Biochemist: The target is a DUF3990 domain-containing protein from Prevotellaceae: MRLLHGSYTEILTPDLSICKGKNDFGKGFYLTPNWKRAWQMGKRSIFLYGGEITVNAFLFYPNLSEKKGLRIKIFEGFTTEWAKFILQNRVESRFKHNFDIVIGPVADAFIDQEIKNYIQQYGETYLEESNLNTFVSKISQFGLSYIQYCFCTQKAINELIKD

The starting minibinder has 81 residues: ESKEEQLKRFQKEYEELLKEYDKIVDDDDGDGDSEELKKLKRRFASFAKEFVKFFRKNPDDDDIHQLADEIVYLKNLLEAR

Predicted structure:
């Protein structure tokens, strides 16, 4: 399958060491099959770094990666399992997971504000299932449907073939 | 001024800009006061230029990256109007 990464420059050999900041699924190399999403990623990139919007394309073969023993997590939508995972990655500085690749819905910057509101409202109870259900219900009303692929380890990133 | 003091100053200014945006949107959805919106866009442009300089000096800081995402969010809101 083809996955896209919008940047300020061409990326021939992605490297986990150049992946900066935190995101929904933690530190990693983030890709999308959606051209508009990749283009917007590039717009963000040139705003922050300069340069010109560059959409990098990579080939990915998930069945081959599973045969090699890569650990792939797929969230099928805005579920409480998904919400728990993104909240832990955003809230707990020492949170770690053992997945190589995480795939799931992206929520735009609206989610950043909702995460802040949720944590302020529920505090230490932010992982209780009933509270997670409330969060998911609110997020689902926004109808966001973009899928993101986080390549969280160098082993995972090495499975990408520059197209 | 330390990196942490600079970050707090940028965070405060971002919050003020977002509050101003929310006030403009609440007053009129379709044809809001174009002079207030133009003034806000000019303030944001000046702020964004200074933030980008700060961001580029601190490319590995997680809190600065978080603020960058918030600033991009407001940038996109202003461009849509």

Where does it sit?

Structural biologist: Against the target's helical stretches around Phe47 and Asp112, and its loop around Lys20. Nothing here is measured; structures and outcomes alike are computational predictions. Substituted residues are always the binder's, and their contact partners the target's.

Biochemist: The first round puts isoleucine in place of Val52, lysine in place of Arg56, glutamine in place of Ile71 and lysine in place of Tyr73. Val52 and Ile71 touch Phe47, Arg56 meets Leu48 and Tyr49, and Tyr73 covers Ala109 and Phe110. Stronger or weaker?

Structural biologist: Far weaker, by prediction. No reliable pose emerges to show why.

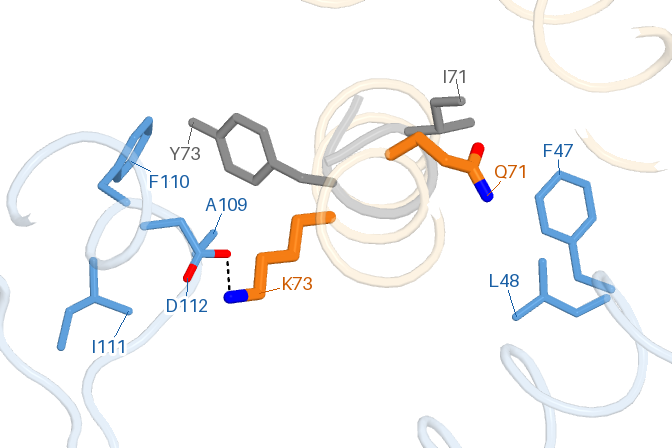
Lysine in place of Tyr73 and glutamine in place of Ile71, with target Phe47 and Phe110 (old side chains gray, new orange, target blue). Here and below, any dashes link polar atoms that lie close in one sampled model; the discussion ignores those that don't recur across predictions.

Biochemist: Next come valine in place of Phe55, alanine in place of Asp69, aspartate in place of Glu70 and leucine in place of Lys75. Phe55 rests on Leu48 and Tyr49, Lys75 on Phe47; the acids pair with Arg44 and Lys116 respectively. Would this outcompete the incumbent, our best design so far?

Structural biologist: No, it is predicted to lose badly. Both salt bridges disappear and Val55 reaches only Tyr49; any of these losses could matter.

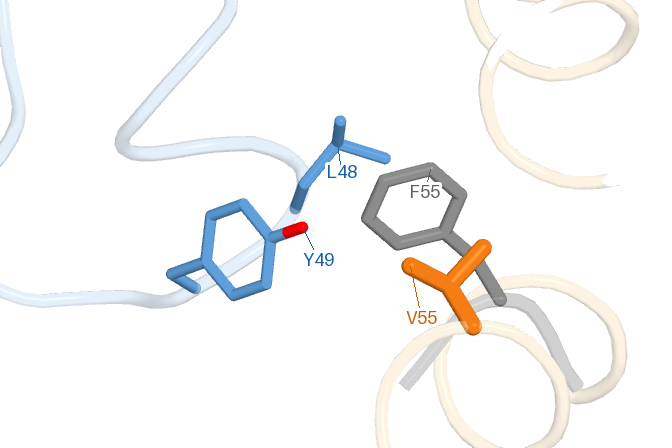
Valine in place of Phe55, with target Leu48 and Tyr49.

Biochemist: Take glutamate in place of Asp60, tyrosine in place of Asp62, valine in place of Ala68 and tryptophan in place of Glu79. The originals contact Lys20, Lys22, Leu48 and Lys43 respectively. Is that likely to strengthen binding?

Structural biologist: No, modelled binding weakens. Tyr62 hydrogen-bonds to Arg90 and Val68 reaches Arg44, but perhaps that cannot repay lost salt bridges to Lys20, Lys43 and Lys116.

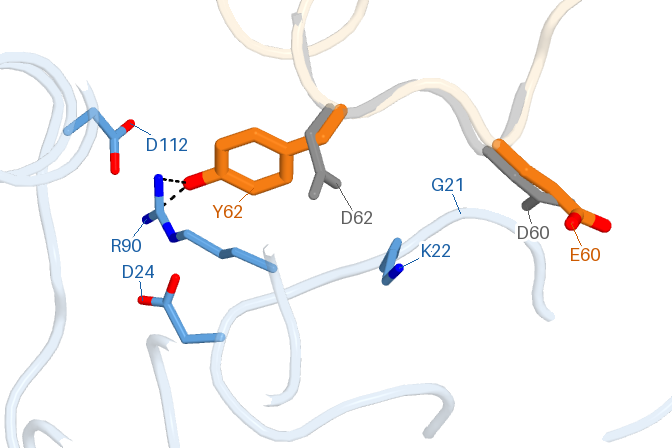
Tyrosine in place of Asp62 and glutamate in place of Asp60, with target Lys22 and Arg90, the old binder overlaid on the new pose.

Biochemist: Consider tryptophan in place of Phe55, threonine in place of Arg56, glutamate in place of Gln66 and valine in place of Lys75. Gln66 grazes Arg90 and Asp112; the others cover Phe47 through Tyr49. Stronger or weaker?

Structural biologist: Much weaker in the prediction, with no dependable pose to interpret.

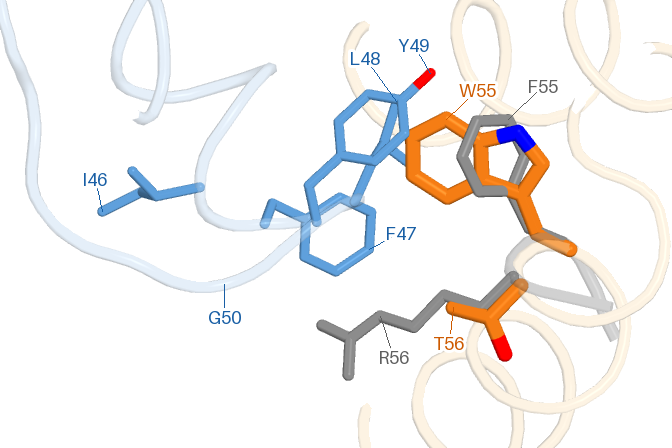
Threonine in place of Arg56 and tryptophan in place of Phe55, overlaid on the earlier pose with target Leu48 and Tyr49.

Biochemist: Would isoleucine in place of Phe55 alone, on helix 2 against Leu48 and Tyr49, beat the incumbent?

Structural biologist: No, it is expected to lose heavily. Ile55 keeps only Leu48, and salt bridges to target Lys20 and Lys43 vanish. The ring probably fits this surface better.

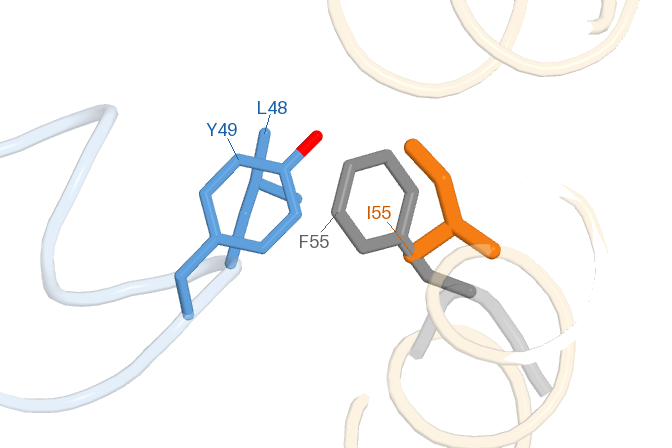
Isoleucine in place of Phe55, with target Leu48 and Tyr49.

Biochemist: Is glutamate in place of Val52, which leans on Phe47 from helix 2, likely to help?

Structural biologist: No, predicted binding falls sharply, and the pose is uncertain. A charge presumably suits that aromatic neighbour poorly.

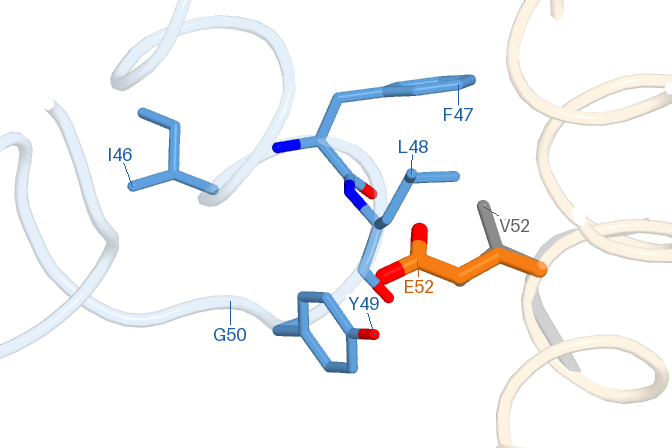
Glutamate in place of Val52, overlaid on the earlier pose with target Phe47.

Biochemist: Now tyrosine in place of Phe55, glycine in place of Asp60, asparagine in place of Glu70 and isoleucine in place of Tyr73. The old rings cover Leu48, Tyr49, Ala109 and Phe110; the acids pair with Lys20 and Lys116. Stronger or weaker?

Structural biologist: Weaker, as computed. Tyr55 adds a hydrogen bond to Tyr49, but losing both salt bridges and position 73's contacts may outweigh it.

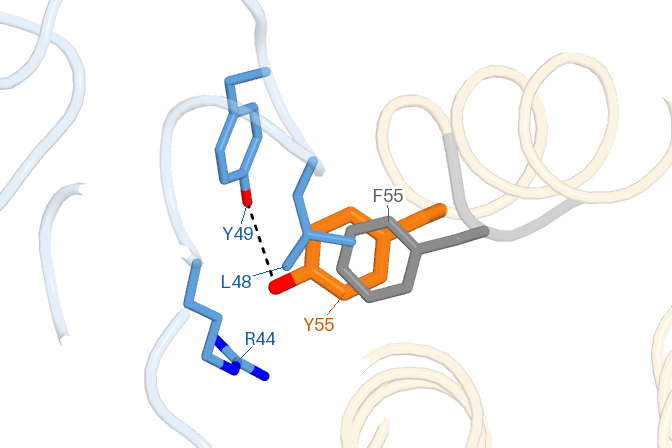
Tyrosine in place of Phe55, with target Leu48 and Tyr49.

Biochemist: Would glutamine in place of Asp60, the loop residue salt-bridged to Lys20, outcompete the incumbent?

Structural biologist: Yes, it is predicted to, and becomes the incumbent. Gln60 only brushes Ser17 and Ile18, but binder Asp62 gains a hydrogen bond to Gly21's backbone, possibly seating this region better.

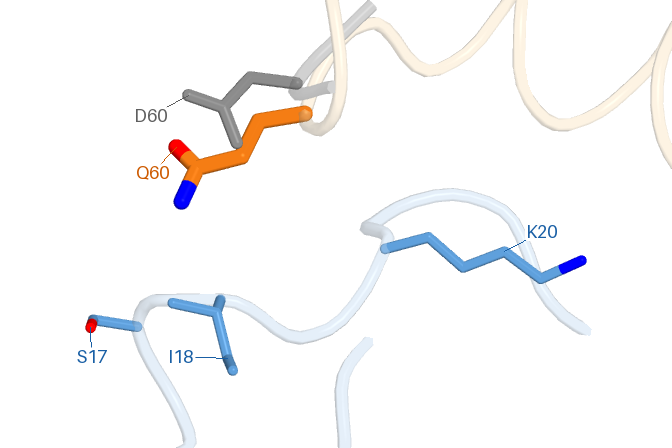
Glutamine in place of Asp60, with target Ser17, Ile18 and Lys20.

Biochemist: Is glutamine in place of Glu70, Lys116's partner on helix 3, likely to strengthen binding?

Structural biologist: No, the prediction is about neutral, so Glu70 stays. Gln70 merely skims Gln113 and Lys116, suggesting that salt bridge contributes little.

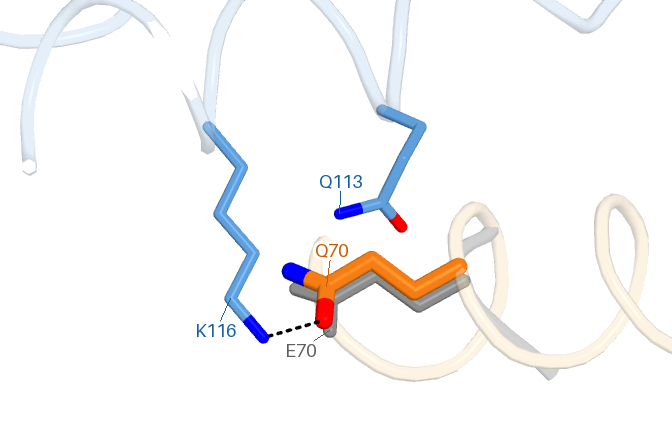
Glutamine in place of Glu70, with target Gln113 and Lys116.

Biochemist: With tryptophan in place of Phe51, which grazes Leu48 from helix 2, is the binder stronger or weaker?

Structural biologist: Far weaker, as modelled. Trp51 also grazes Leu48, so the contacts don't explain it.

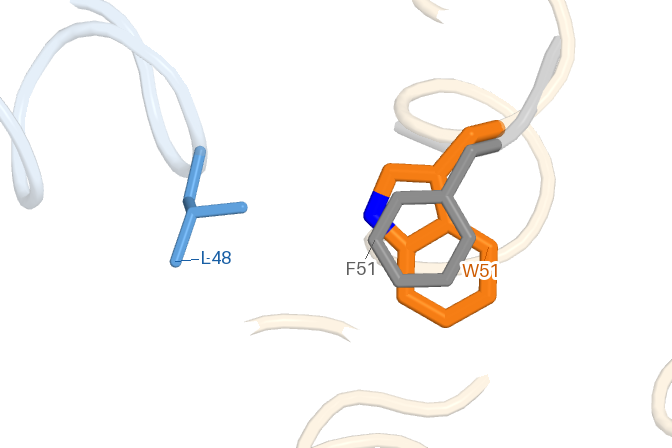
Tryptophan in place of Phe51, with target Leu48.

Biochemist: Next are tyrosine in place of Ala48, isoleucine in place of Phe51, methionine in place of Pro59 and serine in place of Gln60. Binder Ala48 sits against Phe47; the others lightly touch Leu48, Tyr49, Ser17 and Ile18. Would this win?

Structural biologist: No, it is predicted to lose badly, without a convincing pose. Tyrosine might crowd Phe47, though its effect isn't isolated.

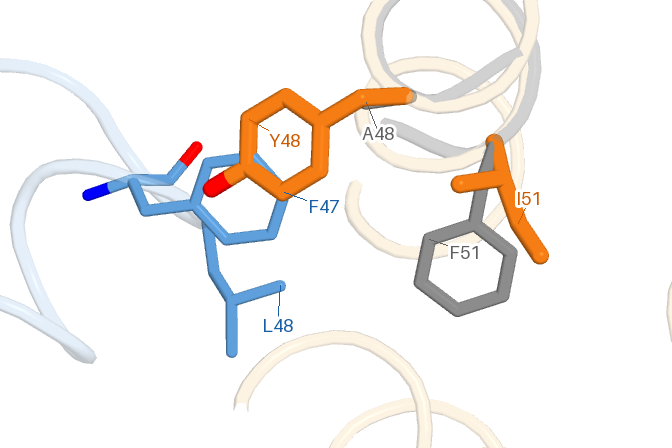
Tyrosine in place of Ala48 and isoleucine in place of Phe51, overlaid on the earlier pose with target Phe47 and Leu48.

Biochemist: Is asparagine in place of Gln66, just reaching Arg90 from helix 3, likely to help?

Structural biologist: No, computed binding weakens. Asn66 gains a hydrogen bond to Lys22's backbone, which leaves the decline unexplained.

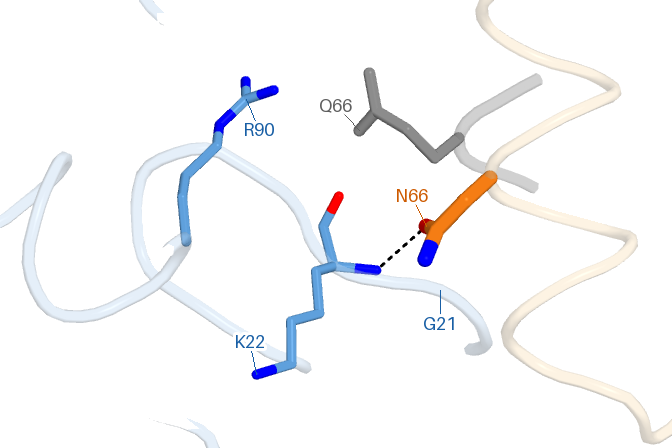
Asparagine in place of Gln66, with target Lys22 and Arg90.

Biochemist: Take glutamine in place of Leu18, leucine in place of Phe55, phenylalanine in place of Asp69 and tryptophan in place of Tyr73. Leu18 lacks a lasting partner, Phe55 meets Leu48 and Tyr49, Asp69 pairs with Arg44, and Tyr73 covers Ala109, Phe110 and Gln113. Stronger or weaker?

Structural biologist: Much weaker, by prediction. The binder shifts, putting Gln18 against Lys116, Phe69 against Lys20 and Gly21, and Trp73 against Arg90 and Asp112. Bulky rings may suit this polar region poorly.

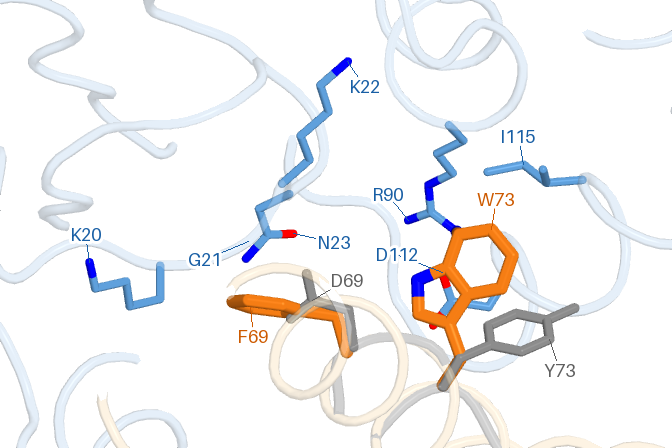
Tryptophan in place of Tyr73 and phenylalanine in place of Asp69, with target Lys20, Arg90 and Asp112, the old binder overlaid on the new pose.

Biochemist: Would asparagine in place of Asp69, which pairs with Arg44 but lies near negatively charged Asp112, beat the incumbent?

Structural biologist: No, it is expected to lose. The salt bridge becomes a hydrogen bond, perhaps costing more than the relieved repulsion returns.

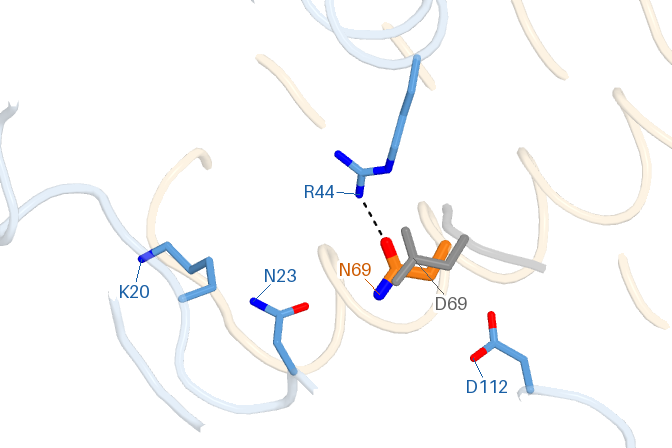
Asparagine in place of Asp69, with target Arg44 and Asp112.

Biochemist: Consider proline in place of Val52, arginine in place of Phe55, glutamate in place of Lys75 and asparagine in place of Glu79. Glu79 pairs with Lys43; the rest cover Phe47 through Tyr49. Is stronger binding likely?

Structural biologist: No, predicted binding drops steeply, with no trustworthy pose. Proline may disrupt helix 2, and the new charges may suit the hydrophobic patch poorly.

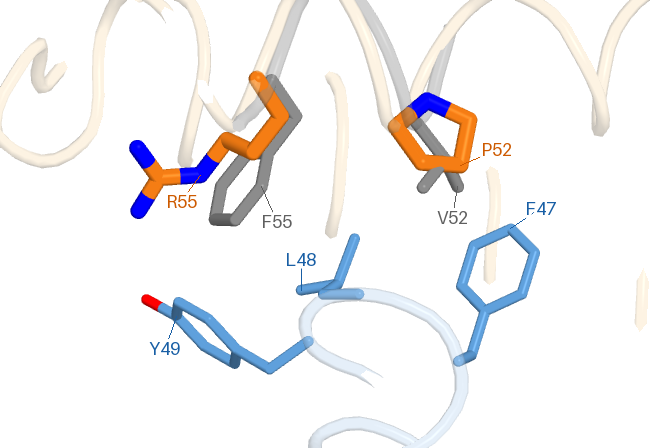
Arginine in place of Phe55 and proline in place of Val52, overlaid on the earlier pose with target Phe47, Leu48 and Tyr49.

Biochemist: Now glutamate in place of Phe55, arginine in place of Gln60, glutamate in place of Asp62 and tyrosine in place of Glu79. Phe55 meets Leu48 and Tyr49, Glu79 meets Lys43, and the others lie along the target's loop. Stronger or weaker?

Structural biologist: Far weaker, as computed. The pose is unresolved, though losing Phe55's ring plausibly contributes.

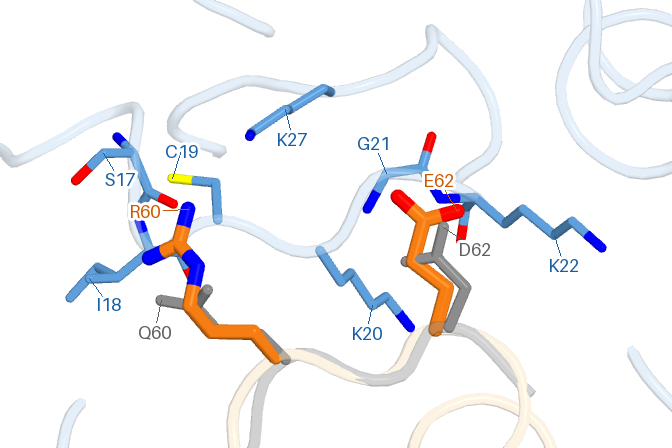
Glutamate in place of Asp62 and arginine in place of Gln60, overlaid on the earlier pose with target Lys20, Gly21 and Lys22.

Biochemist: Take glutamine in place of Leu18, asparagine in place of both Gln66 and Asp69, and serine in place of Tyr73. Leu18, on helix 1, lacks a partner; Gln66 grazes Arg90, Asp69 pairs with Arg44, and Tyr73 covers Ala109, Phe110 and Gln113. Would this outcompete the incumbent?

Structural biologist: Yes, it is predicted to, and all four substitutions are kept. Hydrogen bonds link Gln18 to Gln113, Ser73 to Asp112, both asparagines to Lys22's backbone, and Asn69 to Asn23 and Arg44. Each asparagine loses alone, so the gain seems to depend on context, and no single substitution earns the credit.

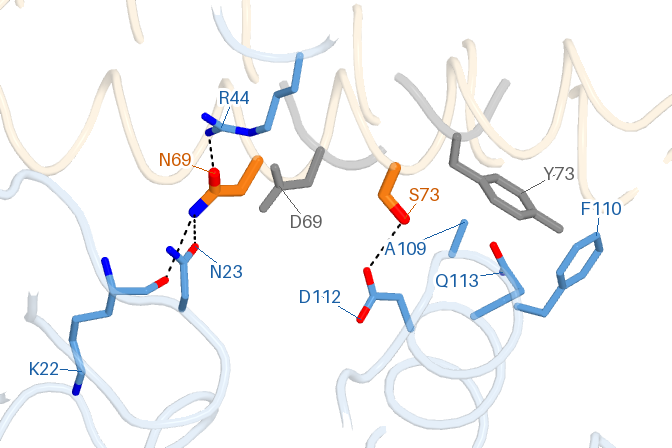
Asparagine in place of Asp69 and serine in place of Tyr73, with target Lys22, Asn23, Arg44 and Asp112.

Biochemist: Which design is best overall?

Structural biologist: That one, carrying Gln18, Gln60, Asn66, Asn69 and Ser73. It has a confidently modelled interface and far better predicted binding than the start: ESKEEQLKRFQKEYEELQKEYDKIVDDDDGDGDSEELKKLKRRFASFAKEFVKFFRKNPQDDDIHNLANEIVSLKNLLEAR

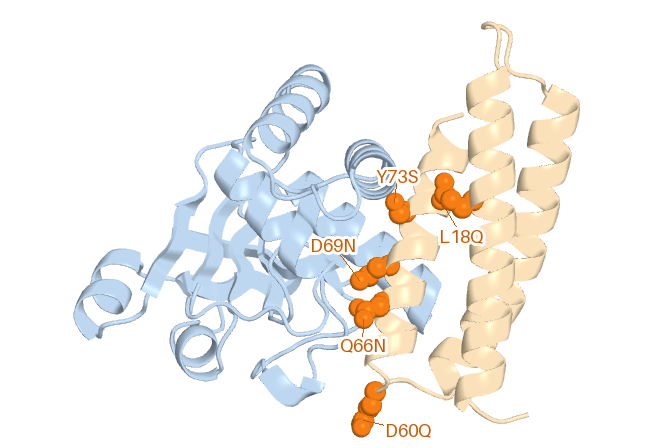
The final complex, target pale blue and binder pale orange, with substituted side chains as orange spheres.

Biochemist: What does this target want from a binder?

Structural biologist: The predictions favor hydrophobic cover for target Phe47, Leu48 and Tyr49: compact side chains at binder positions 48, 52, 68 and 72, and phenylalanine at 55, with Arg56 hydrogen-bonding to the target backbone. Binder Leu77 covers Ala109 and Phe110. For the polar surface, they favor glutamine at 60 and the combination of neutral hydrogen-bonding side chains at 18, 66, 69 and 73. They discourage glutamate at 52, tryptophan at 51, replacing Phe55, and introducing either asparagine alone.